# Nanobody mutations at the surface of a gamma-glutamylcyclotransferase family protein

The surface covered by the nanobody comprised two helical segments and the neighbouring loops of a *Rubritalea* gamma-glutamylcyclotransferase family protein, where aromatic side chains lay among charged ones. All structures and binding outcomes described here were computed, not measured.

Target sequence: MFEVFVYGSLRQGASNSFRMAGAELLGPGVVSGRLYRVDWYPGIKLSNDRDDASEVIGEVYRIGDSMMAALDEYEGGEYQKKSVQVRKCENCDQAIVWEYLPATEELELIESGDWMDAESP

Starting nanobody sequence: QVQLQESGGGLVQAGGSLRLSCAASGRTDGIRESGWFRQAPGKEREFVATVLELSGFIVYADFVKGRFTLSRDNAKNMVYLQMNSLKPEDTAVYYCGAIAYYPESGRLRKREYWGQGTQVTVSS

Predicted complex (target, then binder):
């Protein structure tokens, strides 16, 4: 079993939330980083900088091996799995997140850190 | 770029069956996922079923409840939706959709592609 932090298209109410069907929702949480609009989906850049207080809002799920493999395939080569500290989550303090690998300088920063505020209709 | 063409829609009585087909053409080597969505009049487009290309992992919407079966023929770039035990509430335009990855300016980007849709009408 794995704990995963989802912050974009997989979130409850987002366009691809159906992929999380059957996973155990552990609750909301936040991760240090910045959220960018890649296209119809976002990408996070994780932050180690103590001076950067930016947060990305998401949800933590517990998933099995088969769902982990399916989500890896869905996320694809633009992302890399990383272990992160999760704050403001009652049932989890650490999770795996798919961090966006390409450069973000030309991408729109989502200042709220919340994809649900920025998701295209 | 990918083009998707649905076929197999039509009028059927409740309890009947239809088989929808989706033919993919163009740069099909980039396709990583294919599936079906539907849209009834006045409603938002609704997920029906998808299959991931590499693993073959399939997800169905809860309302399917075993009535629909998604299958594929990769040699022909075809995806099928066998719909059994049809109900009037299944009446909708059914869209074939695909997610594909293509390099663009040194990046891979997920692109969504949609067909024009095929009408399924289930009479009571």
């Amino acid at each position: 079993m794995f704990e995963v932090f989802v912050y974009g298209s997989l979130r409850q109410g987002a366009s691809n939330s159906f992929r999380m069907a059957g996973a155990e929702l552990l609750g909301p949480g936040v991760v240090s980083g910045r959220l960018y609009r890649v296209d119809w989906y976002p990408g996070i850049k994780l932050s180690n900088d103590r001076d950067d207080a930016s947060e990305v809002i998401g949800e933590v799920y517990r998933i099995g091996d088969s769902m982990m493999a399916a989500l890896d395939e869905y996320e694809g080569g633009e992302y890399q799995k990383k272990s992160v500290q999760v704050r403001k989550c009652e049932n989890c303090d650490q999770a795996i997140v798919w961090e966006y690998l390409p450069a973000t300088e030309e991408l729109e920063l989502i200042e709220s850190g919340d994809w649900m505020d920025a998701e295209s209709p | 770029q990918v083009q998707l063409q649905e076929s197999g829609g039509g009028l059927v009585q409740a309890g009947g069956s239809l088989r929808l087909s989706c033919a993919a053409s163009g740069r099909t080597d980039g396709i990583r996922e294919s599936g079906w969505f539907r849209q009834a009049p006045g409603k938002e487009r609704e997920f029906v079923a998808t299959v991931l290309e590499l693993s073959g992992f399939i997800v169905y919407a809860d309302f399917v409840k075993g009535r629909f079966t998604l299958s594929r023929d990769n040699a022909k770039n075809m995806v099928y939706l066998q719909m059994n035990s049809l109900k009037p509430e299944d009446t909708a335009v059914y869209y074939c959709g695909a997610i594909a990855y293509y390099p663009e300016s040194g990046r891979l980007r997920k692109r969504e592609y949609w067909g024009q849709g095929t009408q399924v009408t289930v009479s009571s």

Residues were numbered sequentially along each chain, without an antibody numbering scheme. Every mutation was in the binder, and each mutant was compared with the parent, the best design up to that point. Initially, CDR2 lay against target Ala70 and Glu73, CDR3 reached target Trp40 and Tyr41, and framework Phe47 rested on target Phe18.

## The CDR loops and the Glu73 helix

As a result of p.Ser55Lys/p.Arg107Ile, predicted affinity held about level, and the parent was retained. In CDR2, Lys55 kept the backbone hydrogen bond to target Glu73 but lost the one made by the serine side chain. In CDR3, Ile107 packed on target Pro102, which the arginine had only grazed. The new nonpolar contact may have offset the polar loss.

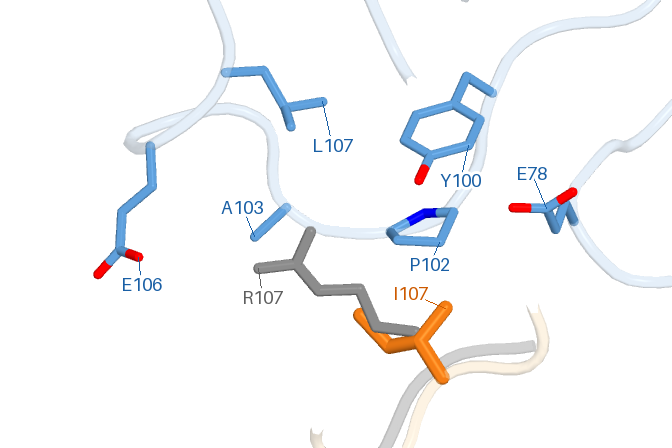
Binder p.Arg107Ile near target Tyr100, Pro102 and Ala103, with the old side chain gray, the new one orange and target residues blue. Dashes in these pictures mark polar contacts in a single prediction; the text goes by what most predictions agree on, which may be fewer bonds.

The p.Glu33Trp/p.Arg109His mutations were predicted to disfavor complex formation severely, and were discarded. No reliable binding pose emerged. In the parent, Glu33 of CDR1 formed a salt bridge with target Arg19, and Arg109 of CDR3 lay against target Val38. Tryptophan cannot supply that negative charge, a plausible cause, although this pair did not separate the two effects.

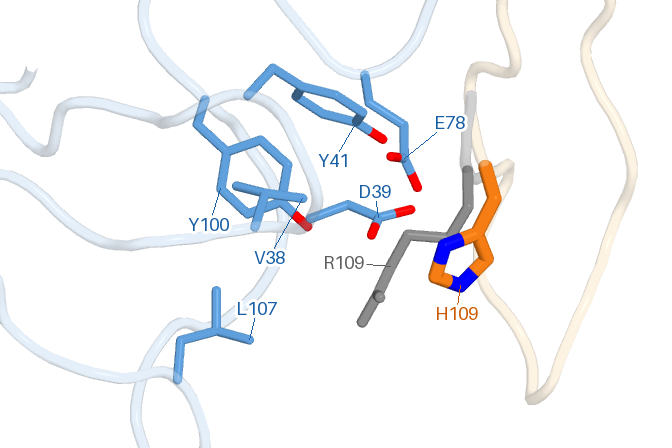
Binder p.Arg109His near target Val38, Asp39 and Tyr41.

Adding p.Glu53Gly/p.Leu54Phe to CDR2 made little difference to predicted binding, so the parent stood. Position 53 hardly reached target Glu73 as either residue. Phe54 reproduced the leucine's packing and backbone hydrogen bond to Glu73, suggesting room for a ring. Binder Lys110 lost its salt bridge to target Glu75 without an evident net cost.

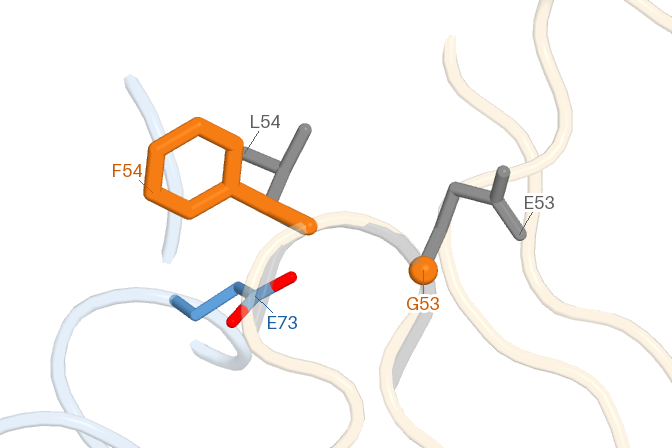
Binder p.Glu53Gly/p.Leu54Phe beside target Glu73.

Our model suggested that p.Leu54Tyr/p.Ser55Met greatly hindered recognition of the target, and the mutant was dropped. It could not be placed with confidence. Both original residues had hydrogen-bonded to target Glu73, and methionine lacks the serine hydroxyl. However, Phe54 and Lys55 had each been tolerated, so neither bulk nor hydroxyl loss alone readily explained the result.

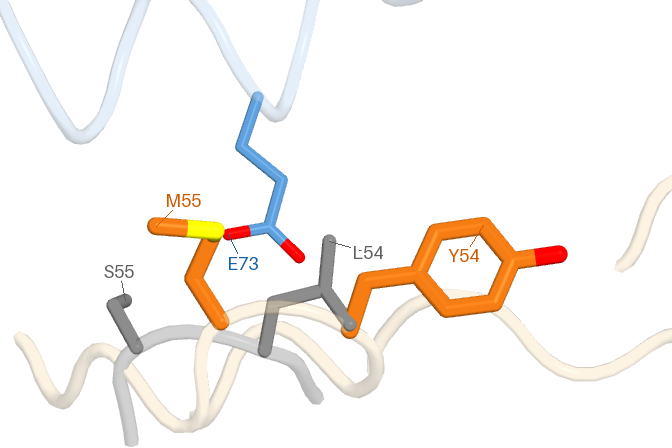
Binder p.Leu54Tyr/p.Ser55Met beside target Glu73.

## The Trp40 loop and the CDR2 face

With p.Glu112Pro, predicted binding improved, and this mutant became the parent. Position 112 in CDR3 packed on target Trp40 before and after, while binder Tyr101 and Arg109 each lost contact elsewhere. The contacts therefore did not account for the gain. Proline may have stiffened the loop or usefully removed a negative charge near an acidic surface.

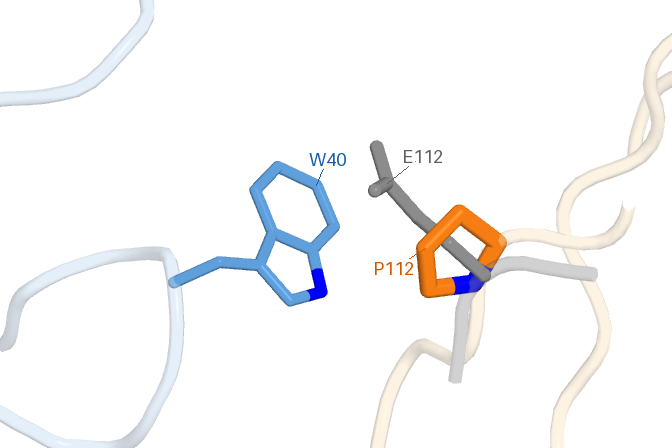
Binder p.Glu112Pro against target Trp40.

The p.Ser55Thr/p.Phe57Tyr variant was predicted to bind more strongly, and both mutations were carried forward. Thr55 preserved the hydrogen bonds to target Glu73 and added packing on that residue and target Ala69, consistent with its extra methyl group. Tyr57 extended the phenylalanine's contact with target Ala70 to Ser66 and Met67. Fuller coverage of the helix may have outweighed reduced packing on target Trp40.

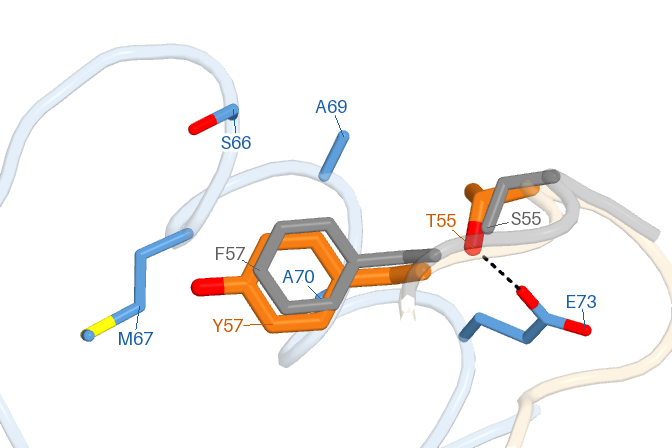
Binder p.Ser55Thr/p.Phe57Tyr along target Ser66, Met67, Ala69, Ala70 and Glu73.

As a result of p.Thr50Lys/p.Leu52Phe, predicted affinity fell sharply, and the parent was kept. The mutant had no dependable pose. In the parent's CDR2, Thr50 contacted target Phe18, and Leu52 fitted against target Ala70 and Glu73. Either larger side chain could have crowded the interface, and lysine would also have brought positive charge near target Arg19.

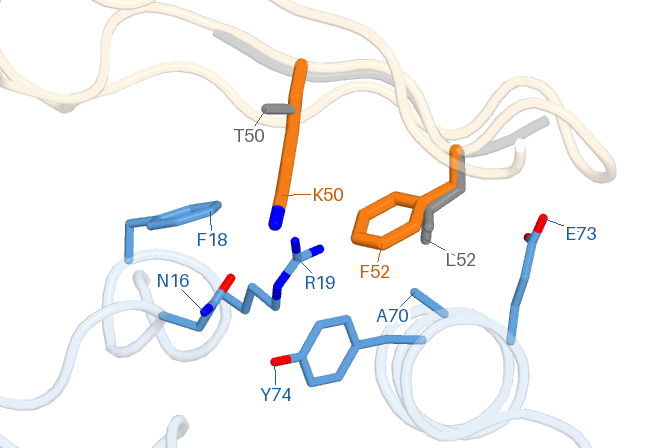
Binder p.Thr50Lys/p.Leu52Phe laid onto the parent's pose, near target Phe18, Arg19, Ala70 and Glu73.

The p.Leu52Pro/p.Pro112Lys pair disfavored complex formation in the model and was not retained. Pro52 still touched target Glu73 but no longer reached Ala70, and binder Tyr57 and Val59 lost packing on target Met67 and Phe18, respectively. Lys112 packed on target Trp40, which the proline now only brushed. A looser CDR2 fit was a possible cause, as was removal of the previously beneficial Pro112.

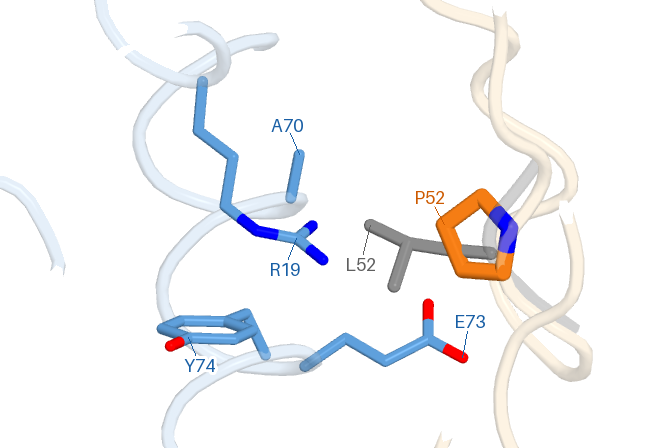
Binder p.Leu52Pro near target Ala70, Glu73 and Tyr74.

## CDR3 and the CDR2 turn

Adding p.Tyr101Arg/p.Arg109Leu to CDR3 was predicted to tighten binding, giving a new parent. Tyr101 had made only marginal contact, whereas Arg101 hydrogen-bonded to the backbone of target Tyr74 and Glu75. Arginine's long reach and hydrogen-bond donors suit the carbonyls exposed at a helix end. Leu109 largely gave up the packing on target Val38, while binder Leu108 gained a backbone hydrogen bond to target Glu78. Arg101 seemed the likelier contributor but was not tested alone.

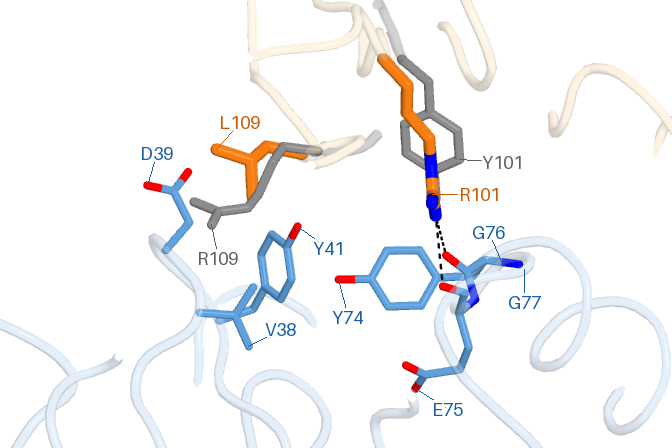
Binder p.Tyr101Arg/p.Arg109Leu near target Val38, Tyr41, Tyr74 and Glu75.

Our model suggested that p.Thr55Val hindered recognition of the target, so threonine stayed. Valine packed on target Ala69 and Ala70 and kept the backbone hydrogen bond to target Glu73, but lost the side-chain bond and packing there. Because the two residues have similar shapes, this pointed to a contribution from the hydroxyl. The earlier tolerance of Lys55 may have reflected its positive charge or its accompanying mutation.

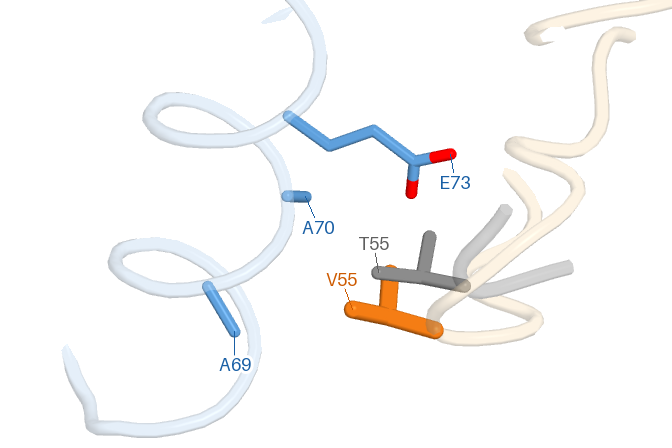
Binder p.Thr55Val beside target Ala69, Ala70 and Glu73.

With p.Leu54Ile/p.Tyr57Asp, predicted binding weakened greatly, and the parent was unchanged. Ile54 lost the leucine's hydrogen bond and packing on target Glu73, and binder Thr55 also disengaged from it. Asp57 made no lasting contact where tyrosine had covered target Ser66 and Ala70. Branching close to the backbone may have distorted the turn, and a short carboxylate was probably ill suited to the nonpolar patch beside a glutamate.

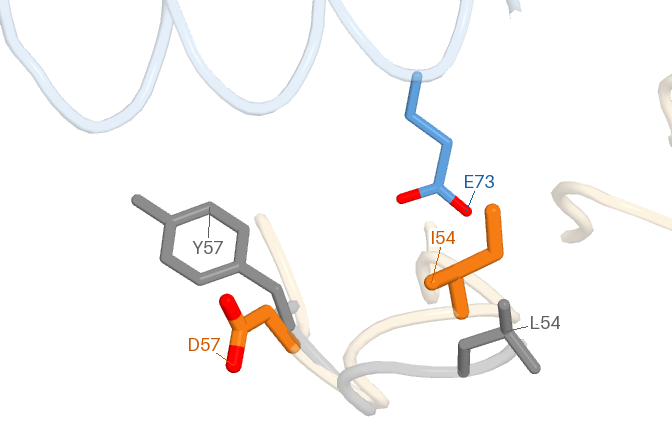
Binder p.Leu54Ile/p.Tyr57Asp near target Glu73, with the parent laid onto the mutant's pose.

The p.Gly30Ser/p.Leu54Arg variant was expected to bind about as strongly as the parent, which it did not replace. Position 30 in CDR1 stayed clear of the target. Arg54 kept the same backbone hydrogen bond and packing on target Glu73 without forming a salt bridge, suggesting that backbone placement mattered more here than charge.

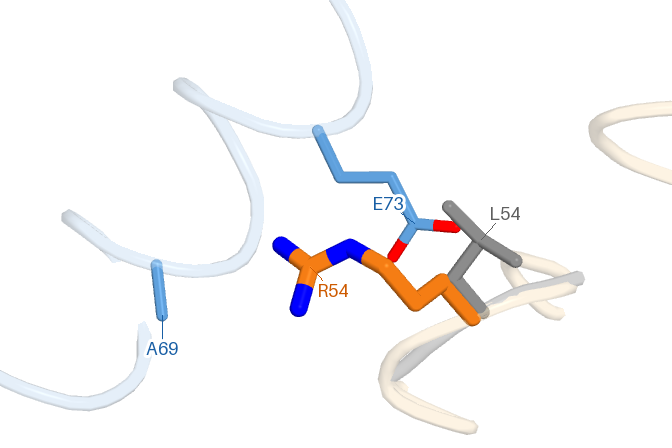
Binder p.Leu54Arg near target Ala69 and Glu73.

## Around Glu78 and Ala70

As a result of p.Glu53Phe/p.Leu108Val, predicted affinity increased, and both mutations were adopted. Phe53 kept the backbone hydrogen bond to target Glu73 that Glu53 had by then acquired. Val108 still packed on target Glu78 but lost its hydrogen bond, and binder Lys110 lost its salt bridge to target Glu75. The contacts left the gain unexplained, although removing a carboxylate near Glu73 may have eased repulsion.

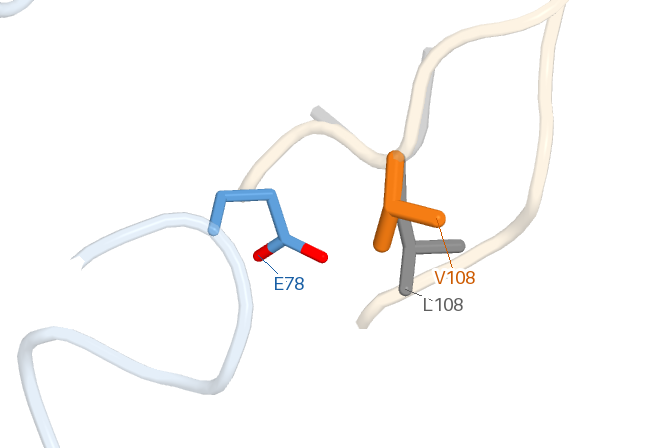
Binder p.Leu108Val beside target Glu78.

The p.Tyr57Phe/p.Val108Arg pair left modelled complex formation essentially unaffected and was not carried forward. Phe57 retained target Ser66 and Ala70 but lost Met67, while Arg108 exchanged packing on target Glu78 for a backbone hydrogen bond. The tyrosine hydroxyl thus appeared dispensable in this setting.

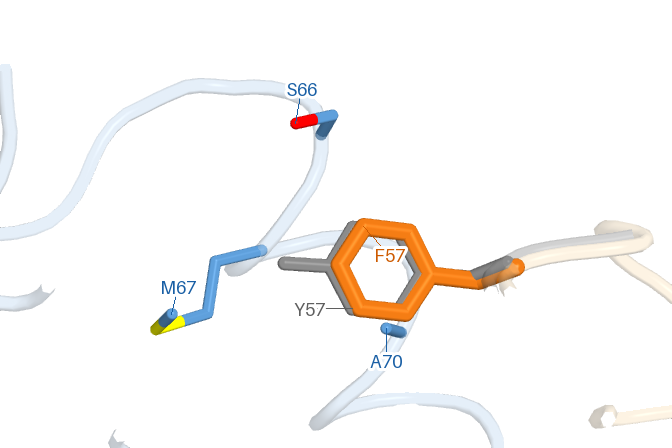
Binder p.Tyr57Phe against target Ser66, Met67 and Ala70.

Adding p.Tyr57Leu/p.Val108Asp was expected to leave binding much the same, and the parent again stood. Leu57 kept target Ala70 and traded Ser66 and Met67 for Ala69, suggesting that an aliphatic side chain could serve. Asp108 packed on target Glu78 and hydrogen-bonded to it through its backbone. Tolerance of either charge implied little side-chain selectivity at 108.

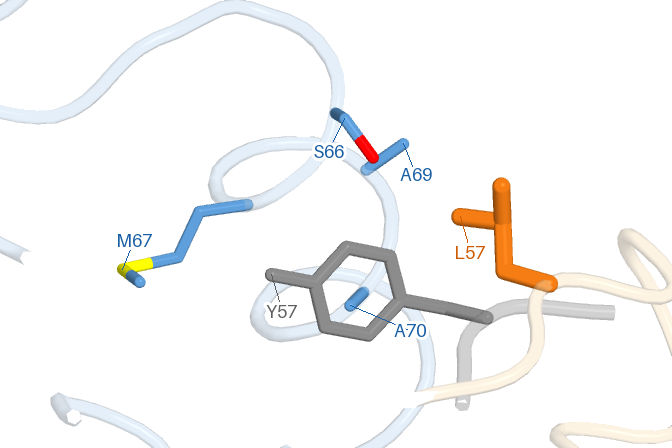
Binder p.Tyr57Leu along target Ser66, Met67, Ala69 and Ala70.

## Around Tyr74 and Arg19

Our model suggested that p.Ile99Leu/p.Glu104Arg in CDR3 enhanced recognition of the target, and the mutant became the parent. Leu99 packed on target Tyr74, which the parent's isoleucine had scarcely reached. Binder Phe37 and Pro112 also engaged target Phe18 and Trp40, respectively, while Leu52 lost Tyr74. Neither residue at 104 made steady contact, but the charge reversal may have suited the acidic target, so the gain could not be assigned to packing alone.

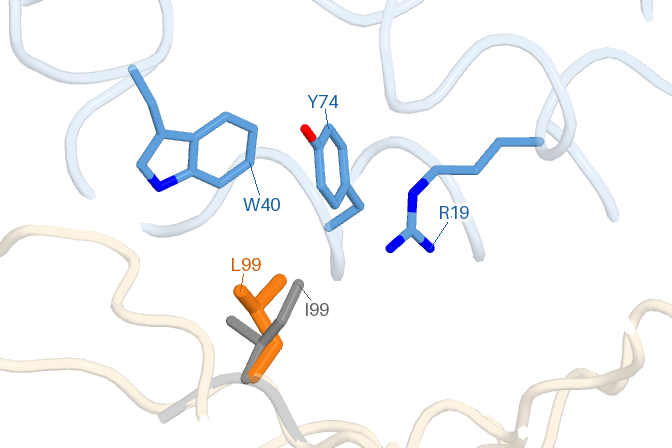
Binder p.Ile99Leu near target Arg19, Trp40 and Tyr74.

With p.Glu33Tyr, predicted binding weakened drastically, and glutamate was retained. No credible pose was obtained once this CDR1 residue could no longer form its salt bridge with target Arg19. The single mutation isolated position 33 and agreed with the Trp33 mutant, although lost charge and added aromatic bulk could not be distinguished.

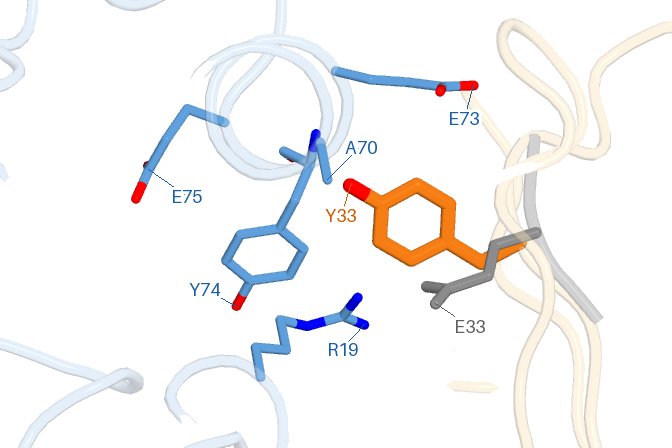
Binder p.Glu33Tyr laid onto the parent's pose, near target Arg19, Glu73 and Tyr74.

## Preferences of the target surface

The best design carried p.Glu53Phe/p.Ser55Thr/p.Phe57Tyr/p.Ile99Leu/p.Tyr101Arg/p.Glu104Arg/p.Leu108Val/p.Arg109Leu/p.Glu112Pro. It was predicted to bind far better than the starting nanobody, with a confidently modelled interface.

Final nanobody sequence: QVQLQESGGGLVQAGGSLRLSCAASGRTDGIRESGWFRQAPGKEREFVATVLFLTGYIVYADFVKGRFTLSRDNAKNMVYLQMNSLKPEDTAVYYCGALARYPRSGRVLKRPYWGQGTQVTVSS

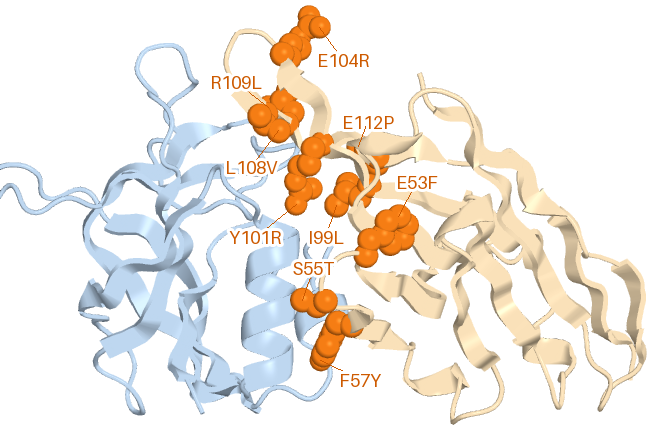
The whole final complex, with the target pale blue, the binder pale orange and side chains that differ from the start shown as orange spheres.

The predictions favored glutamate at binder position 33, opposite target Arg19, and a CDR2 turn that offered target Glu73 backbone hydrogen bonds from positions 53 to 55 and a hydroxyl from Thr55. They also favored leucine at 52 and an aromatic or aliphatic side chain at 57 to cover target Ala70. Binder Phe37, Phe47 and Thr50 packed on target Phe18.

In CDR3, the favored arrangement placed Leu99 on target Tyr74, Arg101 toward the backbone at the helix end, and Pro112 on target Trp40. Binder Lys110, never mutated, held target Trp40 and Tyr41 through packing and backbone hydrogen bonds. Position 108 accepted varied side chains.

The predictions argued most directly against aromatic residues at 33 and valine at 55. On the evidence of paired mutations only, they also discouraged lysine at 50, phenylalanine or proline at 52, isoleucine at 54, aspartate at 57, and Tyr54 combined with Met55.